The target was a cyclic nucleotide-binding domain-containing protein from Pseudomonadota.

Target sequence: MFKRLVPALTADESNILKSYMKAGNAPIGSIIMELGDRNKDIFFMISGSYEIYQRVDILSSPNALRIASLEGANILGEMNLFLSDSRQATVVATSECKYFKISHDKLEELLEENPIIAAKLYQQAGKILTTRLKSVQDNIYDRMIHTAENTHIAIKNMNKYIGPTKKCSIALARKLFPTKAS

Starting sequence of the 74-residue minibinder: MLEKKRKIFKKAKKSLAKRFKEIDAILIKLLELLEDGDINADDWEKVSELLDEFNDAYKKIEQELEEAVKEVIS

Predicted structure:
Amino acid sequence: MFKRLVPALTADESNILKSYMKAGNAPIGSIIMELGDRNKDIFFMISGSYEIYQRVDILSSPNALRIASLEGANILGEMNLFLSDSRQATVVATSECKYFKISHDKLEELLEENPIIAAKLYQQAGKILTTRLKSVQDNIYDRMIHTAENTHIAIKNMNKYIGPTKKCSIALARKLFPTKAS
Amino acid sequence: MLEKKRKIFKKAKKSLAKRFKEIDAILIKLLELLEDGDINADDWEKVSELLDEFNDAYKKIEQELEEAVKEVIS
Repeated sequence: MFKRLVPALTADESNILKSYMKAGNAPIGSIIMELGDRNKDIFFMISGSYEIYQRVDILSSPNALRIASLEGANILGEMNLFLSDSRQATVVATSECKYFKISHDKLEELLEENPIIAAKLYQQAGKILTTRLKSVQDNIYDRMIHTAENTHIAIKNMNKYIGPTKKCSIALARKLFPTKAS
Repeated sequence: MLEKKRKIFKKAKKSLAKRFKEIDAILIKLLELLEDGDINADDWEKVSELLDEFNDAYKKIEQELEEAVKEVIS
């Protein structure tokens, strides 16, 4: 079970970690975590599907930036392993979800009693967080490419043509990929 | 020693929290450029720089986490 969530843990270490947790369910449409909440529990999702939104109140705004759409086994709320602030994202169940959760107080107990297990948990949470931040970066890059007209398309094609450099001039792009509008 | 391992990891958590806030600021700048909707060549250079800064920042987070874990486990 937890080996898929935290691969560095042994079976014995996974059982110890589980002893700090509580089981729970999230029905379809429910908010597992909400931006601004003071609840800092970390969720170990076991089954179901859910979506992650950053820096918007999805209940009151259609402009929510969806960071990820996920299903199955994942760790959620990993930001709060590193930040003492309120929630930085909203997570909404898109099916019935089953999970385990660990409170901030229990995380402190884990760190005091089992620092090696805690370190492995934090290592995995850090990898997940950086992967999700990279996904946001890729989404932003793709959105900016698609909002530009011919110049944006020309620069993208030039990057494929001239290799890994990200810097090219508009003049060079126009030379290699001429437009009709003149 | 267990207390030393706890102190090392707690110190790393504080440093990582600062770095995550820095990344969030970069993300906000990137999102603001998207909302402008009009992107010229100078804007594309800014986007490239912000994406490079974003890449570098998250790689540094991974490195700092790995270093802290190694010190705790070893």

Every structure and outcome described here was predicted by computer, and none was measured.

## Mutant 1: K21P and L51V

K21P fell in the binder's first helix and L51V in its second. The starting design had no reliable placement on the target, so neither old residue had contacts to report.

Honestly, this mutant looked like a step backward in the predictions. It couldn't be placed reliably either. Proline may have disrupted the helix, but valine also suits helices less well than leucine. The starting design remained the parent, the best design so far.

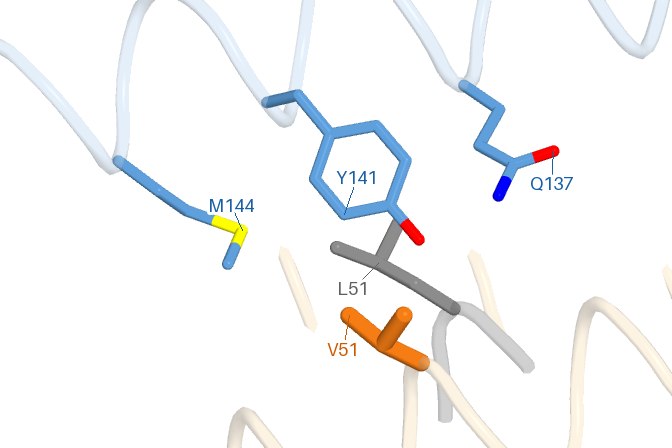
L51V near target Q137, Y141 and M144, with the old side chain gray, the new one orange and target residues blue. Dashes in these pictures mark polar contacts in a single prediction; the description keeps to bonds found in a majority of the models.

## Mutant 2: L2Y and R6E

Early in helix 1, L2Y added an aromatic ring and R6E reversed a charge. Neither old residue had identifiable partners.

The variant was predicted to keep roughly the parent's affinity. Its position on the target stayed uncertain, leaving no contacts to interpret, and the pair was dropped.

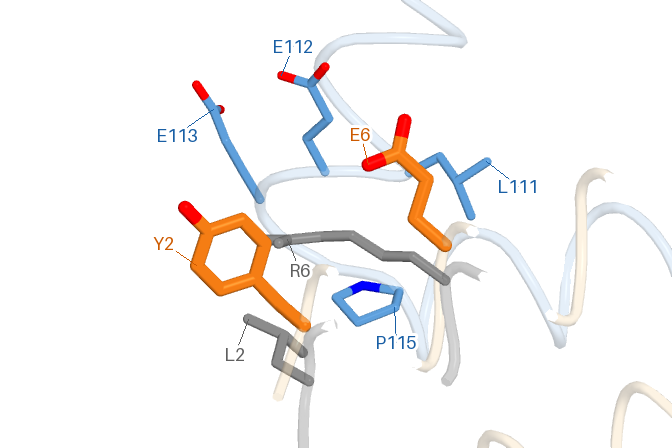
L2Y and R6E beside target L111, E112, E113 and P115.

## Mutant 3: K10R and I61F

K10R swapped one positive side chain for another in helix 1, while I61F put a ring on helix 2. Again, the old contacts were unknown.

Together, they made the modelled binding far better, and this mutant became the parent. R10 formed salt bridges with target E108 and E112 and leaned on L111, while F61 settled against target F82, L129 and T130. Arginine's broad tip can span two acids and phenylalanine can cover a greasy patch, so either or both may have anchored the binder.

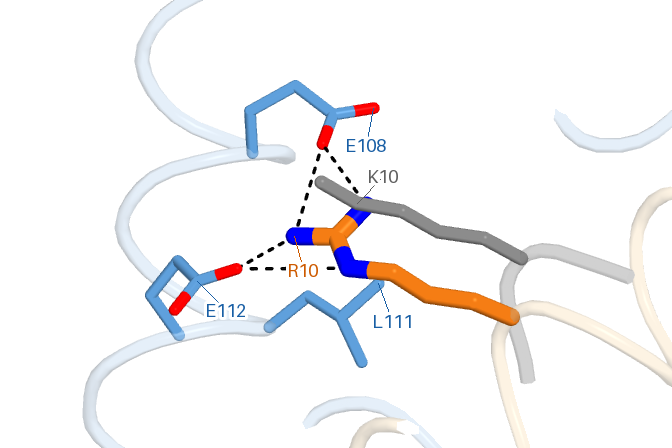
K10R with target E108, L111 and E112.

## Mutant 4: K13M

In helix 1, K13 made a salt bridge to target E108 and both hydrogen-bonded to and lay against target Y122. K13M removed its charge.

This binder was predicted to be looser than the parent and was discarded. M13 still touched Y122, but both polar interactions vanished, which probably explains the setback. Farther away, binder W44 lost contact with target F177.

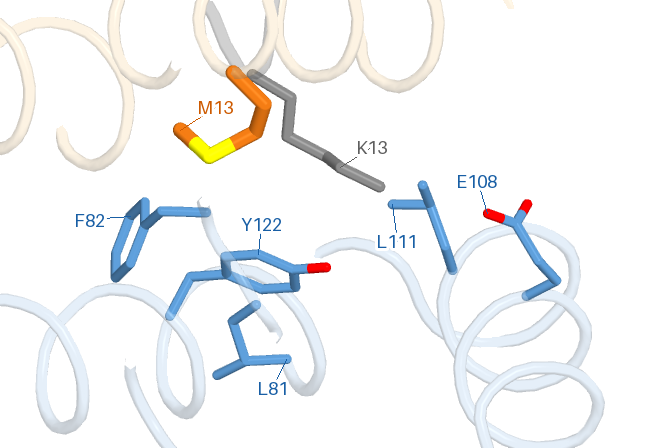
K13M among target L81, F82, E108, L111 and Y122.

## Mutant 5: E35D

E35D shortened an acidic side chain in helix 1 that had no consistent contact with the target.

The prediction looked like a wash, so E35 stayed. D35 only grazed target S60 and R143, suggesting that the position was too peripheral for such a small change to matter.

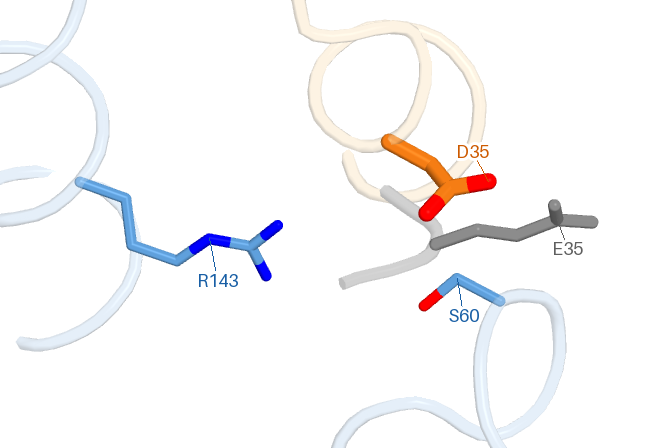
E35D near target S60 and R143.

## Mutant 6: F20L

F20, in the middle of helix 1, rested against target M79, L83 and L129. F20L traded its ring for a smaller, branched side chain.

The variant was predicted to gain affinity and became the parent. L20 kept L83 and L129 and touched target F82 in place of M79. Leucine may simply have fitted this hydrophobic patch more comfortably, enough to outweigh the loss of a salt bridge between binder D24 and target R55.

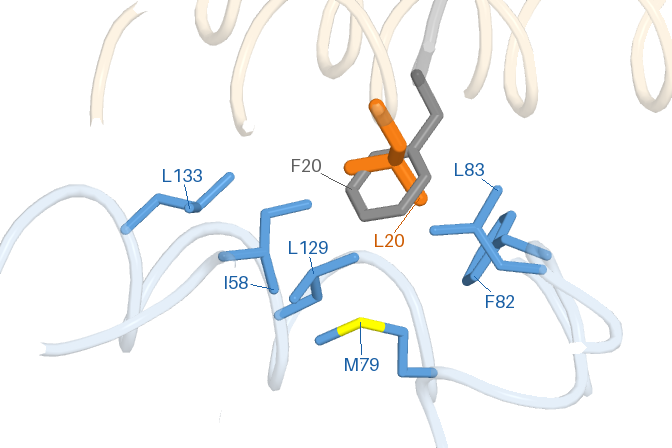
F20L among target I58, M79, F82, L83, L129 and L133.

## Mutant 7: F54Y and V69F

Both substitutions were in helix 2. F54Y added a hydroxyl to a ring touching target L133 and Q137, and V69F enlarged a residue touching target A119 and Q123.

The pair improved the computed binding and was carried forward. Y54 kept its neighbors, reached target V136 and hydrogen-bonded to the backbone of L133, while F69 added target Y122. The new bond, the extra packing or both could have helped.

The binder also shifted. Its K13 and A17 met target F82, and its D24 regained target R55. In exchange, K13 gave up its polar links to target E108 and Y122, and binder L34 lost a backbone hydrogen bond to target R143.

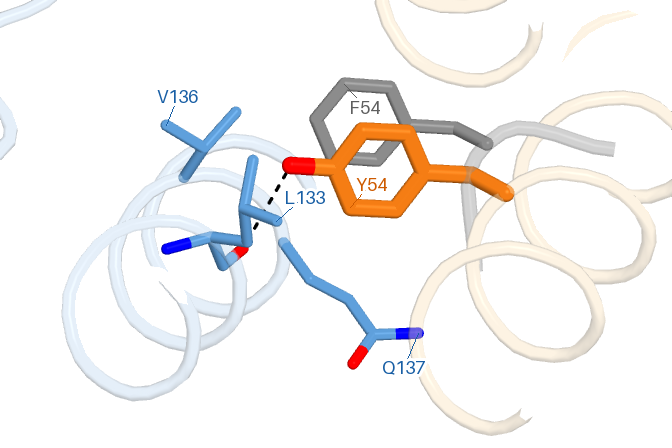
F54Y with target L133, V136 and Q137.

## Mutant 8: L2K and K5N

L2K and K5N changed the start of helix 1, where L2 touched target P115 and K5 lay across P115 and I116.

Predicted binding came out looser than the parent's, and neither substitution was kept. K2 merely brushed target E112, and N5 held only P115. Binder R6 lost its hydrogen bond to E112's backbone, and R10 lost target E108 and L111. Removing nonpolar contact at the tip plausibly unsettled this whole stretch.

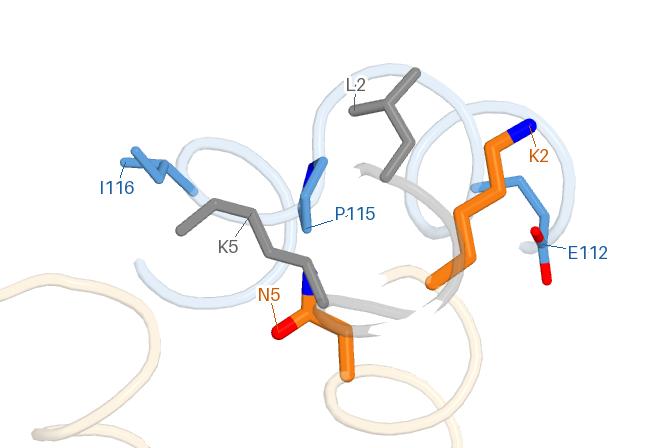
L2K and K5N near target E112, P115 and I116.

## Mutant 9: F9V and K13M

F9V shrank a helix 1 residue nestled among target L111, A118, A119 and Y122. K13M came with it, replacing a lysine that now rested on target F82 and Y122.

Honestly, the modelled result looked like a wash, and the parent stood. V9 lost only A118, while M13 added target L81. K13M may have cost less this time because the lysine's polar links were already gone, though the two substitutions could also have offset each other.

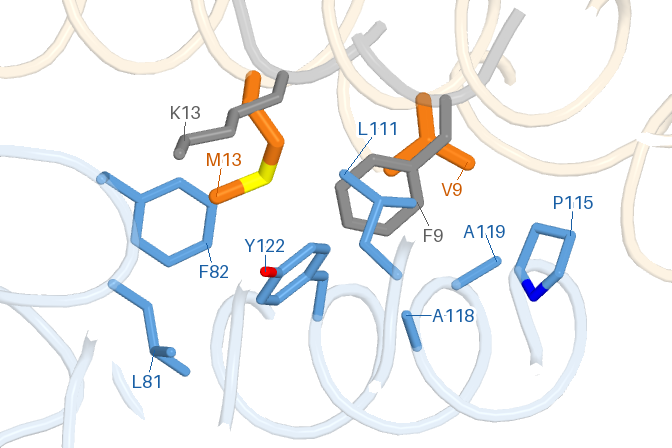
F9V and K13M with target L81, F82, L111, A118, A119 and Y122.

## Mutant 10: K13R

K13R kept the positive charge but lengthened the side chain lying against target F82 and Y122.

The variant was expected to match the parent's affinity and was not adopted. R13 kept Y122, left F82 and formed a salt bridge with target E108, but binder R10 lost its own bridge to that acid. The arginines apparently traded a partner for no net gain.

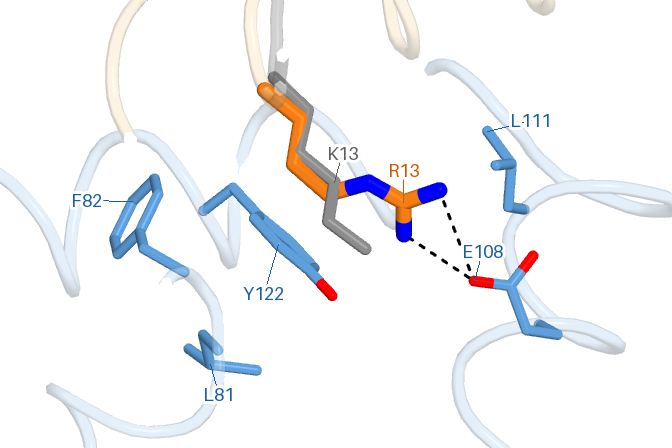
K13R among target L81, F82, E108, L111 and Y122.

## Mutant 11: R6Q

In helix 1, R6 touched target P115 and E112, making both a salt bridge to E112 and a hydrogen bond to its backbone. R6Q took away the charge.

This made no real difference to predicted binding, so R6 remained. Q6 preserved the hydrogen bond and the P115 contact, which suggests that the salt bridge contributed little.

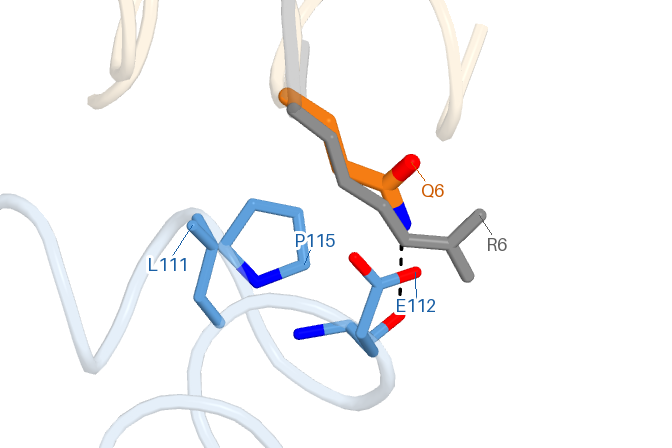
R6Q beside target L111, E112 and P115.

## Mutant 12: V72W and I73V

At the end of helix 2, V72 touched target P115 and A119, and I73 touched A119 and K120. V72W added a bulky ring system, and I73V trimmed one carbon.

The binder was computed to be far looser than the parent and was rejected. W72 added target I116, and V73 exchanged A119 for target Q123. On the other helix, however, K5 lost target P115 and I116, and K13 lost target F82. Tryptophan may have crowded helix 1 aside, although it was never tried alone.

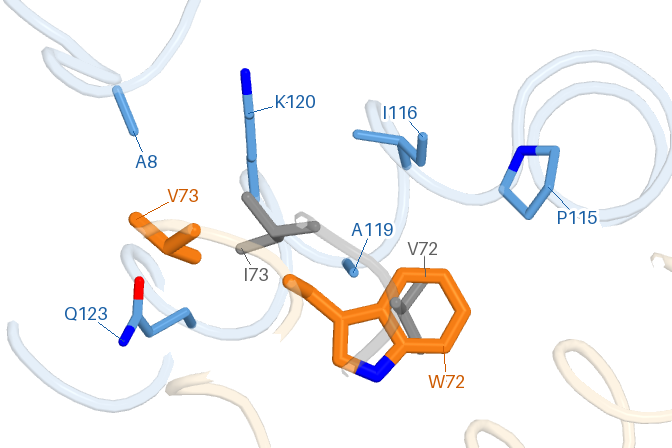
V72W and I73V near target P115, I116, A119, K120 and Q123.

## Mutant 13: R6Q and Y58L

R6Q again replaced the arginine touching target E112 and P115. It was paired with Y58L, at a helix 2 tyrosine lying against target L133 and K134.

The prediction looked like a draw, leaving the parent unchanged. Q6 kept its hydrogen bond, L58 added target T130, and binder E62 formed a salt bridge with K134. Those gains may have been balanced by binder K13 leaving target F82 and binder F61 leaving target L129.

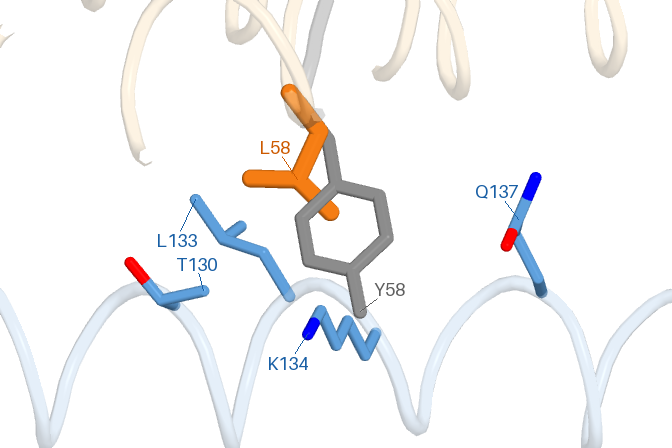
Y58L with target T130, L133, K134 and Q137.

## Mutant 14: L31I and N55Q

L31I rearranged a helix 1 side chain touching target R55, and N55Q lengthened a helix 2 amide touching target Q137.

The variant was predicted to retain about the same affinity and was set aside. Both new residues kept the old partners, probably because their chemistry had hardly changed. Binder L34 recovered its backbone hydrogen bond to target R143, without evident benefit.

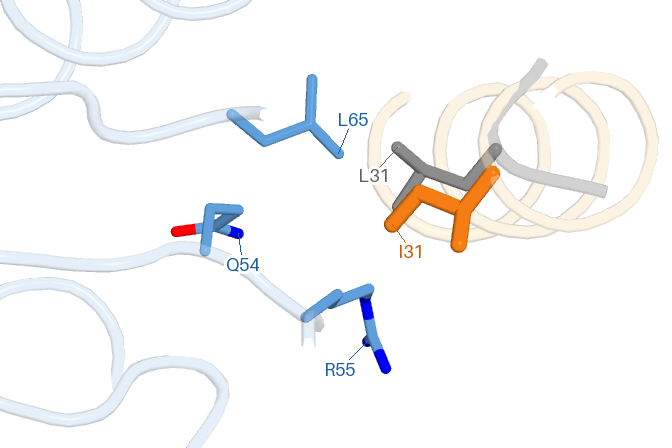
L31I near target Q54, R55 and L65.

## Mutant 15: I28V and Y54T

I28V trimmed a helix 1 residue resting on target R55. Y54T replaced the tyrosine that touched target L133, V136 and Q137 and bonded to L133's backbone.

The pair left modelled binding much as it was, so the parent stayed. V28 only skimmed R55, and T54 hydrogen-bonded to Q137. The binder shifted, bringing its L27 from target Q54 to Q137 and its L30 and L34 onto target M144. That repacking may have compensated for the missing ring.

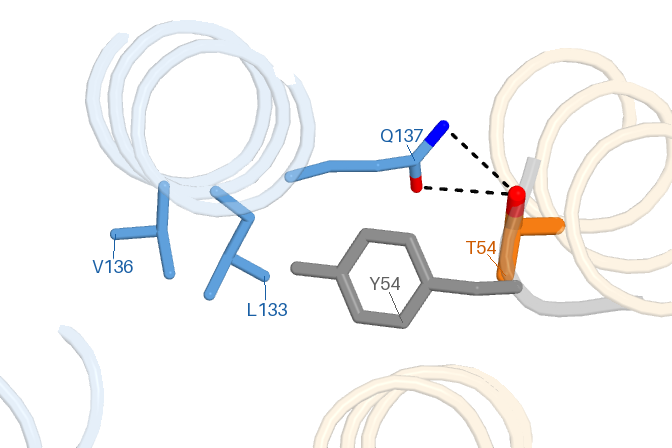
Y54T beside target L133, V136 and Q137.

## Mutant 16: Y58L

Y58L now appeared alone, replacing the ring against target L133 and K134.

Predicted binding was on par with the parent's, and Y58 was retained. Once more, L58 added target T130 and binder E62 bridged to K134, while other contacts slipped, including binder Y54's packing against L133. An aromatic ring seemed unnecessary at position 58.

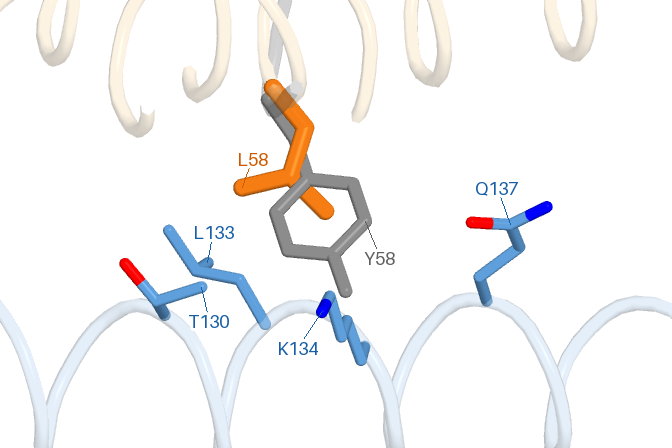
Y58L among target T130, L133, K134 and Q137.

## Mutant 17: S48L

S48, in helix 2, only just reached target M144. S48L made it larger and hydrophobic.

In the model, this looked like another wash, and it was not kept. L48 did settle against M144, but binder K13 lost target F82. Binder I39, W44 and V47 already touched M144, so perhaps little was left to gain.

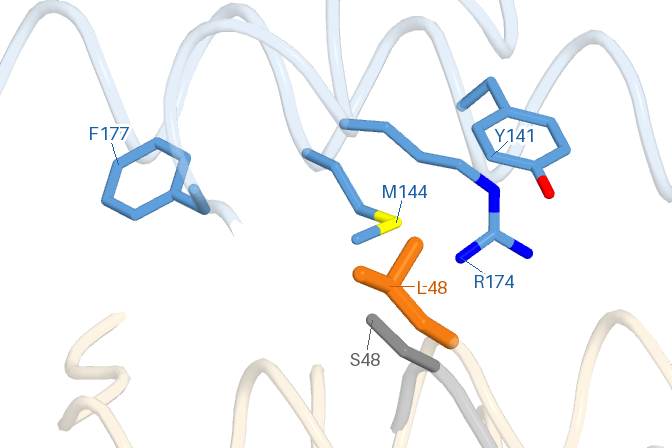
S48L near target Y141, M144, R174 and F177.

## What this target wants

The best design was mutant 7, carrying K10R, F20L, F54Y, I61F and V69F. It was predicted to bind far better than the start, with a confidently modelled interface.

Final sequence: MLEKKRKIFRKAKKSLAKRLKEIDAILIKLLELLEDGDINADDWEKVSELLDEYNDAYKKFEQELEEAFKEVIS

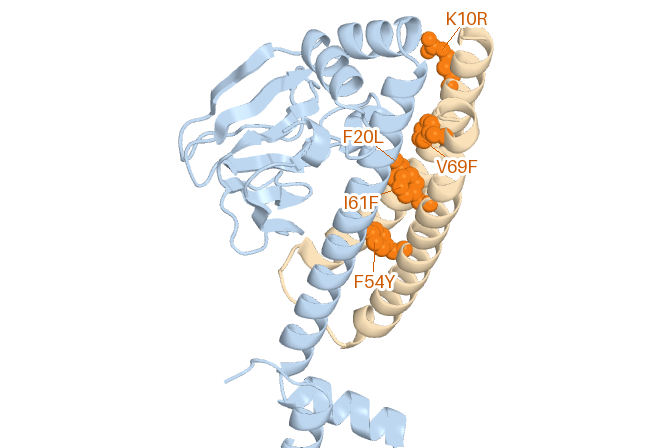
The final complex, with the target pale blue, the binder pale orange and side chains that differ from the start as orange spheres.

The predictions favor a long hydrophobic face built from both binder helices. In the best design, L20 covered target F82, L83 and L129, and it outperformed phenylalanine there. F61 lay against target G126 and L129, F69 against target A119, Y122 and Q123, and Y54 against target L133, V136 and Q137. Beside that face, R10 paired with target E108 and E112. These last four binder residues arrived in pairs, so their individual worth is uncertain, and Y54 proved replaceable when I28V accompanied the change. Binder I39, W44 and V47 extended the interface around target M144 but were never varied.

The models also favor keeping L2 and K5 against target P115, with modest hydrophobic side chains at binder positions 72 and 73. Positions 6, 35, 48 and 58 tolerated change in the bound designs. The predictions argue against stripping the charge from K13 while it has polar partners and, more tentatively, against a proline within helix 1 or a tryptophan at position 72. A new contact often came with the loss of another, so each substitution is best judged across the whole interface.